Designing a minibinder for a Paraburkholderia DUF3022 protein

The target is a DUF3022 domain-containing protein from Paraburkholderia.

Target sequence: MSDIDLGQRVEEIEHALSNLFDSPKNPAVSSYDEESAFYIQVSWVVESHRDTTLDSRCVVTIRFTPAQIQRYAQTDTAKRLVIRERLCDKVREQVSAQQSAPSTSDDCATEFTVDDALLDVTDPPY

Starting binder sequence: MKKLKRLEKLVRKILKKLNVKPLAVKARFRERKENGEAILYALIVIEVEKEKDVFKIMRKFKKIRKRYKKKGKIFIMYYKKDGIYIIDVWLKVQ

A model of the two together, with the target as the first chain:
């Protein structure tokens, strides 16, 4: 499989994550790579202000190894859907945890690292 | 304040090279809580009307982030608010 498919596979994940929140929270999803890791960020506004530099924001950063993102890209379509659902569930957990833990700062950020178990999808009974 | 205005100027120069006319460029120091620790950032907000301009800006700052990865972290995100696009560029302060 070529590196061309990797971009399309990342867009699948970004699209699934962009649908986690209802408007008007206006969630945003972006991705970036570094030498040793691939990151997908989901961000949203918690409190809106007239001056946008004062908006309260949260972000969840999802960290993949290069091997994990390649493994996702090589996984079949039905299993990729399950993986995306698991990622969405993990992000919802992080959002819920942030909302239930009051903070003294206006902005928040967390990061979680994808473990291989998240990618381990077996067919149900054959 | 004067450092923030210098950042705004630098961002406006970058946008000019991208042929992007922003609705606003604003900067402010903000704290961002990361794993229980408050980290000070310079937040630069760029407001644009067109989604295509968001992609130009995001791509440019991702390239800049690769150049500066050793000196600190740059976080880039965007959201839509009141019919315009808001791009956040978070620069970690030493």
């Amino acid at each position: 499989m070529s590196d061309i498919d990797l971009g399309q596979r990342v867009e699948e994940i970004e699209h699934a994550l962009s649908n986690l929140f209802d408007s008007p929270k206006n969630p945003a999803v972006s991705s970036y790579d570094e030498e040793s890791a691939f990151y997908i960020q989901v961000s949203w506004v918690v409190e809106s202000h007239r001056d946008t530099t004062l908006d309260s924001r949260c972000v969840v950063t999802i960290r993949f190894t290069p091997a994990q993102i390649q493994r996702y890209a090589q996984t079949d379509t039905a299993k990729r859907l399950v993986i995306r659902e698991r990622l969405c569930d993990k992000v919802r957990e992080q959002v819920s945890a942030q909302q239930s833990a009051p903070s003294t700062s206006d902005d928040c950020a967390t990061e979680f690292t994808v473990d291989d178990a998240l990618l381990d999808v077996t067919d149900p009974p054959y | 304040m004067k450092k923030l205005k210098r950042l705004e100027k630098l961002v406006r120069k970058i946008l000019k090279k991208l042929n992007v006319k922003p609705l606003a460029v604003k900067a402010r120091f903000r704290e961002r809580k990361e794993n229980g620790e408050a980290i000070l950032y310079a937040l630069i907000v760029i407001e644009v009307e067109k989604e295509k301009d968001v992609f130009k800006i995001m791509r440019k700052f991702k390239k800049i982030r690769k150049r500066y990865k050793k000196k600190g972290k740059i976080f880039i995100m965007y959201y839509k608010k009141d019919g315009i696009y808001i791009i956040d560029v978070w620069l970690k302060v030493q």

The structures and binding effects described here may be plausible, but all are computed predictions and none has been measured.

What happens when the starting binder, the first parent, receives V45T and K81H? Predicted binding is greatly reduced, and the parent stays. V45 rests against target T52 and T53, while K81 hydrogen-bonds to target S48 and the H49 backbone and forms a salt bridge with D55. The variant cannot be placed reliably. Shorter, mostly neutral histidine may miss lysine's partners, but the more polar threonine could also be responsible.

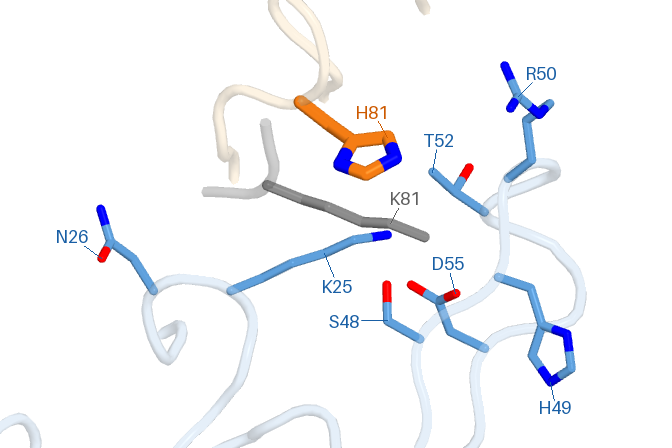
K81H near target S48, H49 and D55, with the old side chain gray, the new one orange and target residues blue. Only one of the repeated predictions is pictured each time, with dashes for its possible hydrogen bonds; the text goes by what most predictions agree on, which may be fewer bonds.

How do R32K and E47Q fare together? They are expected to reduce affinity and are dropped. On the binder's first strand, R32 lies against target D107 and A109, whereas lysine only grazes D107. Q47 preserves the hydrogen bond to target T52, but binder K26 and I86 lose contacts. Arginine's broad tip may suit this surface better, though neither replacement is tested alone.

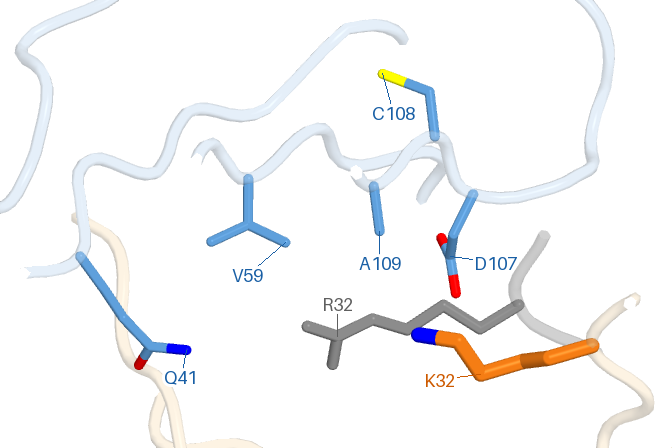
R32K beside target D107, C108 and A109.

Does Y78H, on the binder's third strand, make a difference? Predicted binding is essentially unchanged, so the parent stays. Tyrosine only brushes target A28, V29 and S43; histidine settles against A28 and makes a backbone hydrogen bond to S43. Binder I86 loses contact with target T52, perhaps offsetting the gain.

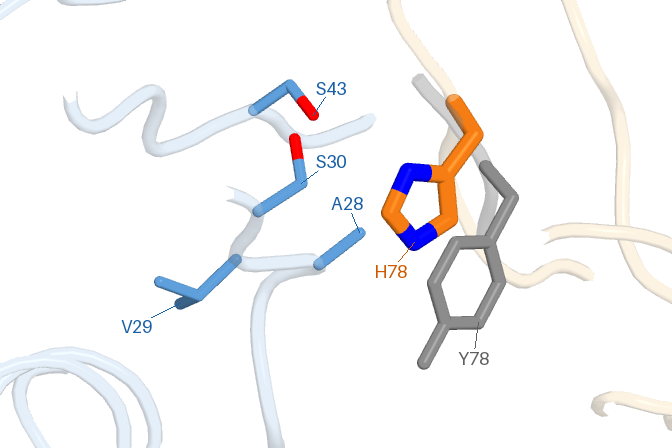
Y78H beside target A28, V29, S30 and S43.

What follows from R65D with D88Q? Predicted binding is reduced, and neither is kept. R65, on the binder's second helix, leans on target Y32, and D88, on its fourth strand, forms a salt bridge with target R57. No dependable pose emerges for the variant. Reversing the first charge, removing the second, or both could explain the loss.

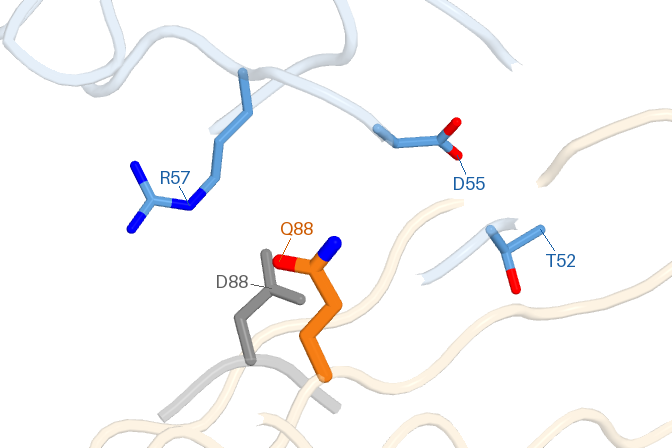
D88Q near target T52, D55 and R57.

What does the charge reversal E34K do? It leaves predicted binding about the same and is not adopted. E34 only skims target A109, and lysine finds no lasting partner, suggesting a peripheral side chain. The salt bridges from binder K26 to target D51 and from binder R30 to target D107 also disappear, with little apparent cost.

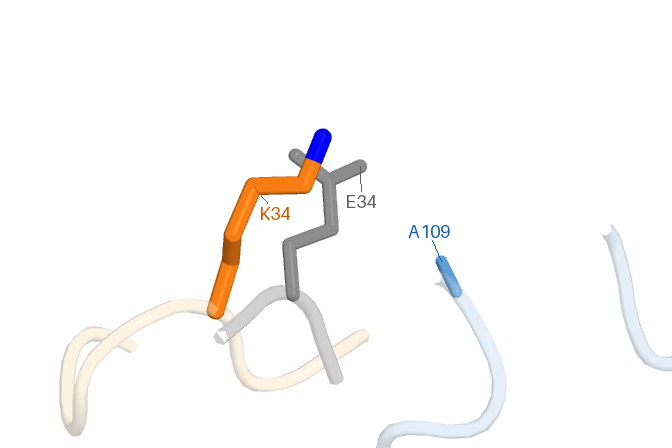
E34K near target A109.

How does the binder respond to R30Q on its first strand? Predicted binding is sharply reduced, so arginine stays. R30 hydrogen-bonds to the backbone of target T53 and D55 and pairs with D107, despite the like charge of target R57 nearby. The variant has no trustworthy pose, but shorter, neutral glutamine probably cannot span these partners. Since the previous round tolerates losing the salt bridge, the backbone bonds may matter more.

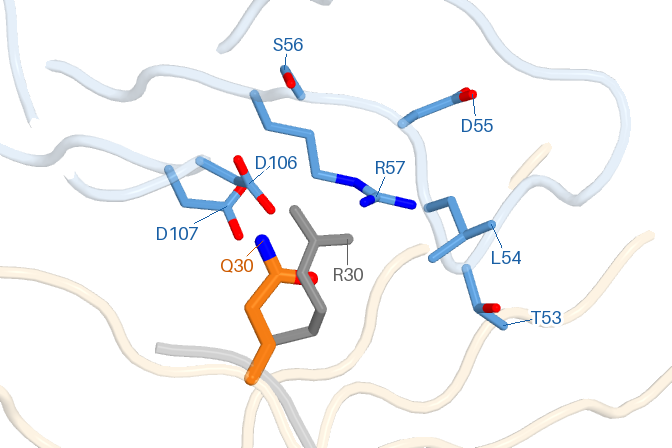
R30Q, with the variant laid onto the parent's pose, near target T53, D55, R57 and D107.

What comes of combining K26R and R65H? The pair is expected to reduce affinity and is set aside. In the parent, K26 pairs with target D51 and touches T53, while R65 meets target Y32. Position 26 keeps its charge and position 65 loses reach and most of its charge, but without a reliable model of the complex the cause remains open.

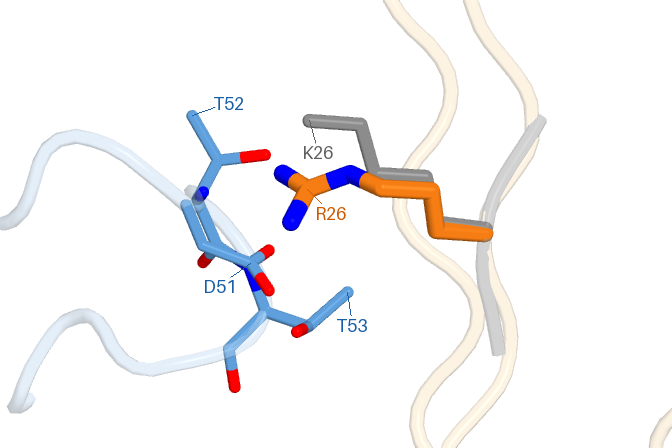
K26R, with the variant laid onto the parent's pose, near target D51, T52 and T53.

What if Y78H returns alongside K71R? Predicted binding is improved, and this variant becomes the parent. H78 again meets target A28 and bonds to S43, while binder Y79 gains contact with target W44 and binder I86 loses target T52. Because Y78H alone makes little difference, K71R appears to contribute, by itself or in combination. The contacts in this round do not show how: neither lysine nor arginine at this loop position steadily touches the target.

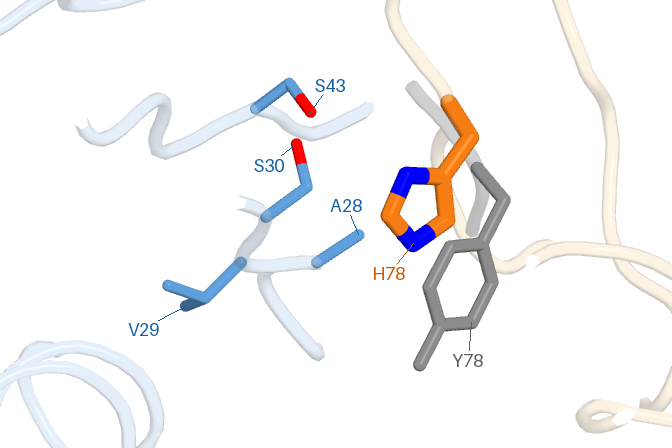
Y78H with target A28, V29, S30 and S43.

What is the effect of W90F on the binder's fourth strand? It is expected to enhance affinity greatly and is carried forward. In the parent, tryptophan lies against target R57; phenylalanine meets both R57 and D107. Binder R30 gains contact with target L54 and D106, and binder E31 gains a hydrogen bond to target S105, although some contacts vanish, including the bond from H78 to target S43. The smaller ring may let the first strand settle more closely.

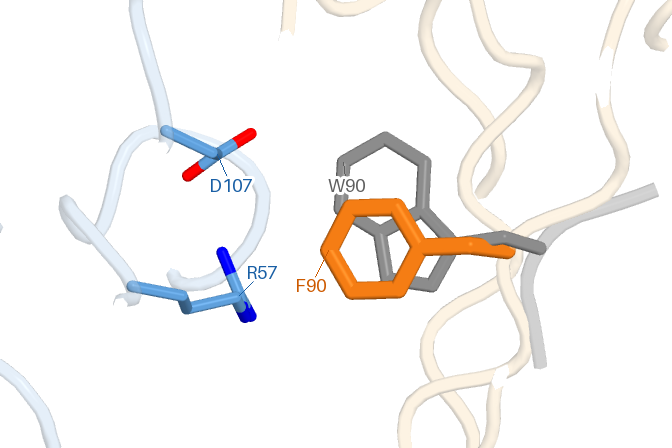
W90F beside target R57 and D107.

Does the loop replacement K70M matter? Predicted binding is about unchanged, and the parent is retained. Both lysine and methionine make only glancing contact with target E35, so the charge here probably contributes little.

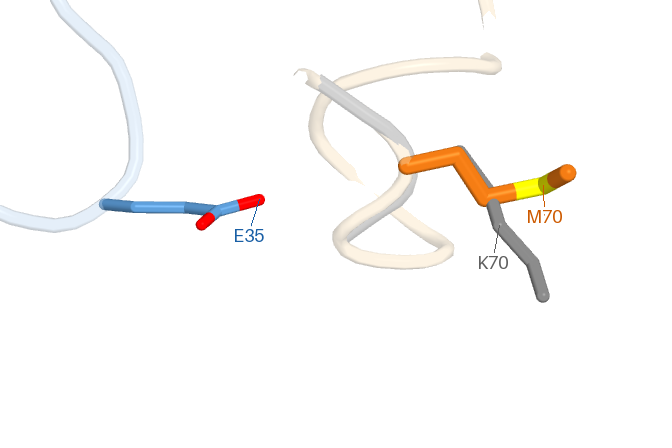
K70M near target E35.

How does R32L turn out? Predicted binding is strongly reduced, and R32 remains. Leucine touches the same target residues, D107, C108 and A109, but binder E31 loses its hold on target S105 and binder K66 loses its bond to the target D33 backbone. Arginine's length and polar tip may help seat the binder beside acidic target D107. Charge alone may not suffice, given the earlier pair containing R32K.

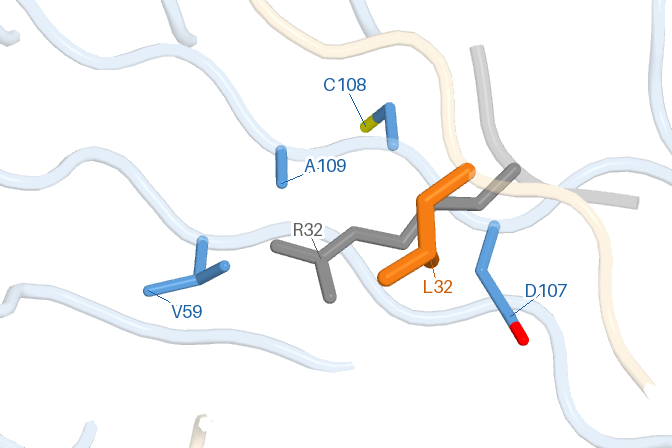
R32L beside target V59, D107, C108 and A109.

What do E31I and E34P do together? They are expected to reduce affinity greatly, and both are discarded. E31 hydrogen-bonds to target S105 and pairs through its backbone with D106 and D107. In the variant the binder shifts, leaving I31 faintly touching target Y32 and D33 and P34 without a steady partner. Isoleucine lacks a polar tip and proline tends to disrupt strands, so either could unsettle this pairing.

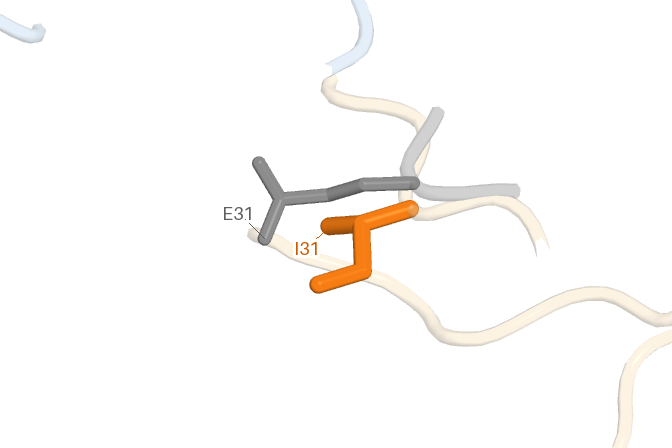
E31I, with the parent laid onto the new pose and no target residue close enough to be drawn.

What happens with a different ring at binder position 90, F90H? Predicted binding is greatly reduced, so phenylalanine stays. F90 fits against target R57 and D107, whereas histidine scarcely reaches R57. New contacts elsewhere, including a salt bridge from binder R30 to target D106, do not compensate. The site seems to prefer a medium, nonpolar ring, with tryptophan perhaps too bulky and histidine too small or polar.

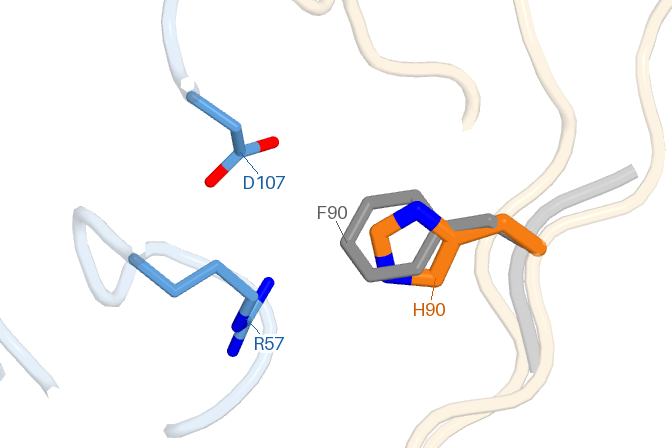
F90H beside target R57 and D107.

How does K66L, on the binder's second helix, compare with the parent? Predicted binding is much reduced, and the replacement is dropped. K66 bonds to the backbone of target D33, pairs with its acidic side chain and lies along E34; leucine merely grazes E34. Binder R65 and R71, which both touch target Y32 in the current parent, lose those contacts. A nonpolar side chain seems poorly matched to this acidic patch.

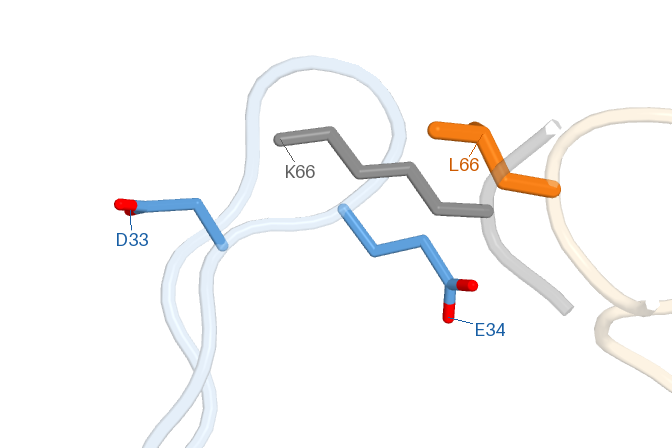
K66L beside target D33 and E34.

What about K66R together with K5E? Predicted binding is effectively unchanged, so the parent stays. Arginine keeps the bond to the target D33 backbone and the contact with E34, though not the salt bridge. Binder position 5, on the first helix, has no steady target contact either way. A long, positive hydrogen-bond donor thus appears sufficient at position 66.

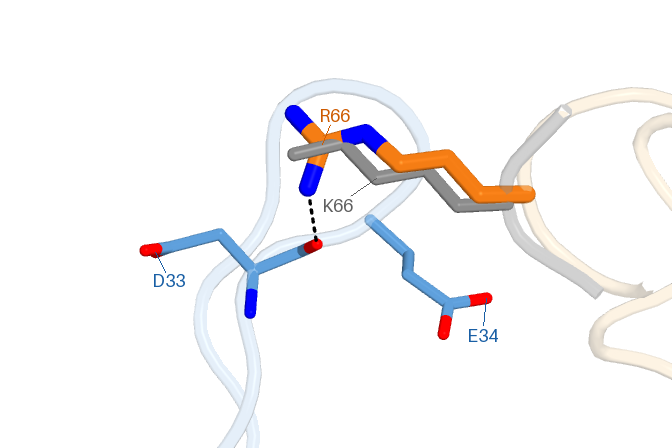
K66R beside target D33 and E34.

What does E31V do on its own? It is expected to reduce affinity sharply and is not kept. Valine touches target D106 and retains backbone pairing with D107, but the hydrogen bonds to S105 and D106 are gone. Binder R30, K66 and Y79 also lose contacts. Although valine generally suits strands, glutamate's polar reach seems important here, consistent with the round containing E31I.

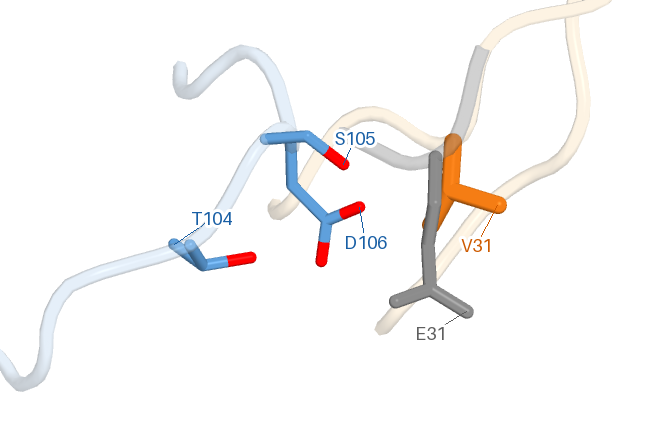
E31V beside target T104, S105 and D106.

The best design overall carries K71R, Y78H and W90F, and its predicted binding is greatly improved over the start, with a confidently modelled interface.

Final binder sequence: MKKLKRLEKLVRKILKKLNVKPLAVKARFRERKENGEAILYALIVIEVEKEKDVFKIMRKFKKIRKRYKKRGKIFIMHYKKDGIYIIDVFLKVQ

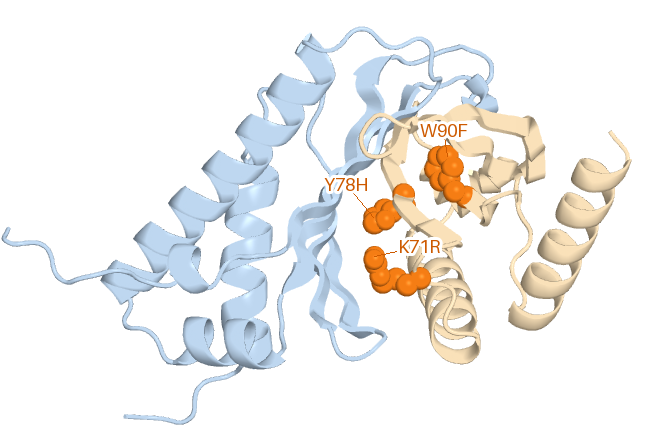
The final complex, with the target pale blue, the binder pale orange and the side chains of K71R, Y78H and W90F as orange spheres.

The predictions favor a binder whose first strand pairs with the backbone of target D106, D107 and A109 and carries long, polar side chains: arginine at 30, glutamate at 31 and arginine at 32. They also favor phenylalanine at 90, against target R57 and D107, and lysine or arginine at 66, beside target D33 and E34. Arginine at 71, favored in the company of H78, reaches target Y32, E34, Y39 and E111 in the final model.

Binder V45 against target T52 and T53, K81 at target D55, D88 at target R57 and R65 at target Y32 also look worth preserving, though the evidence comes from paired replacements. Binder positions 5 and 70 appear tolerant, and 34 accepts lysine. The predictions disfavor glutamine at 30, branched nonpolar side chains at 31, 32 or 66, histidine at 90 and, less certainly, proline at 34.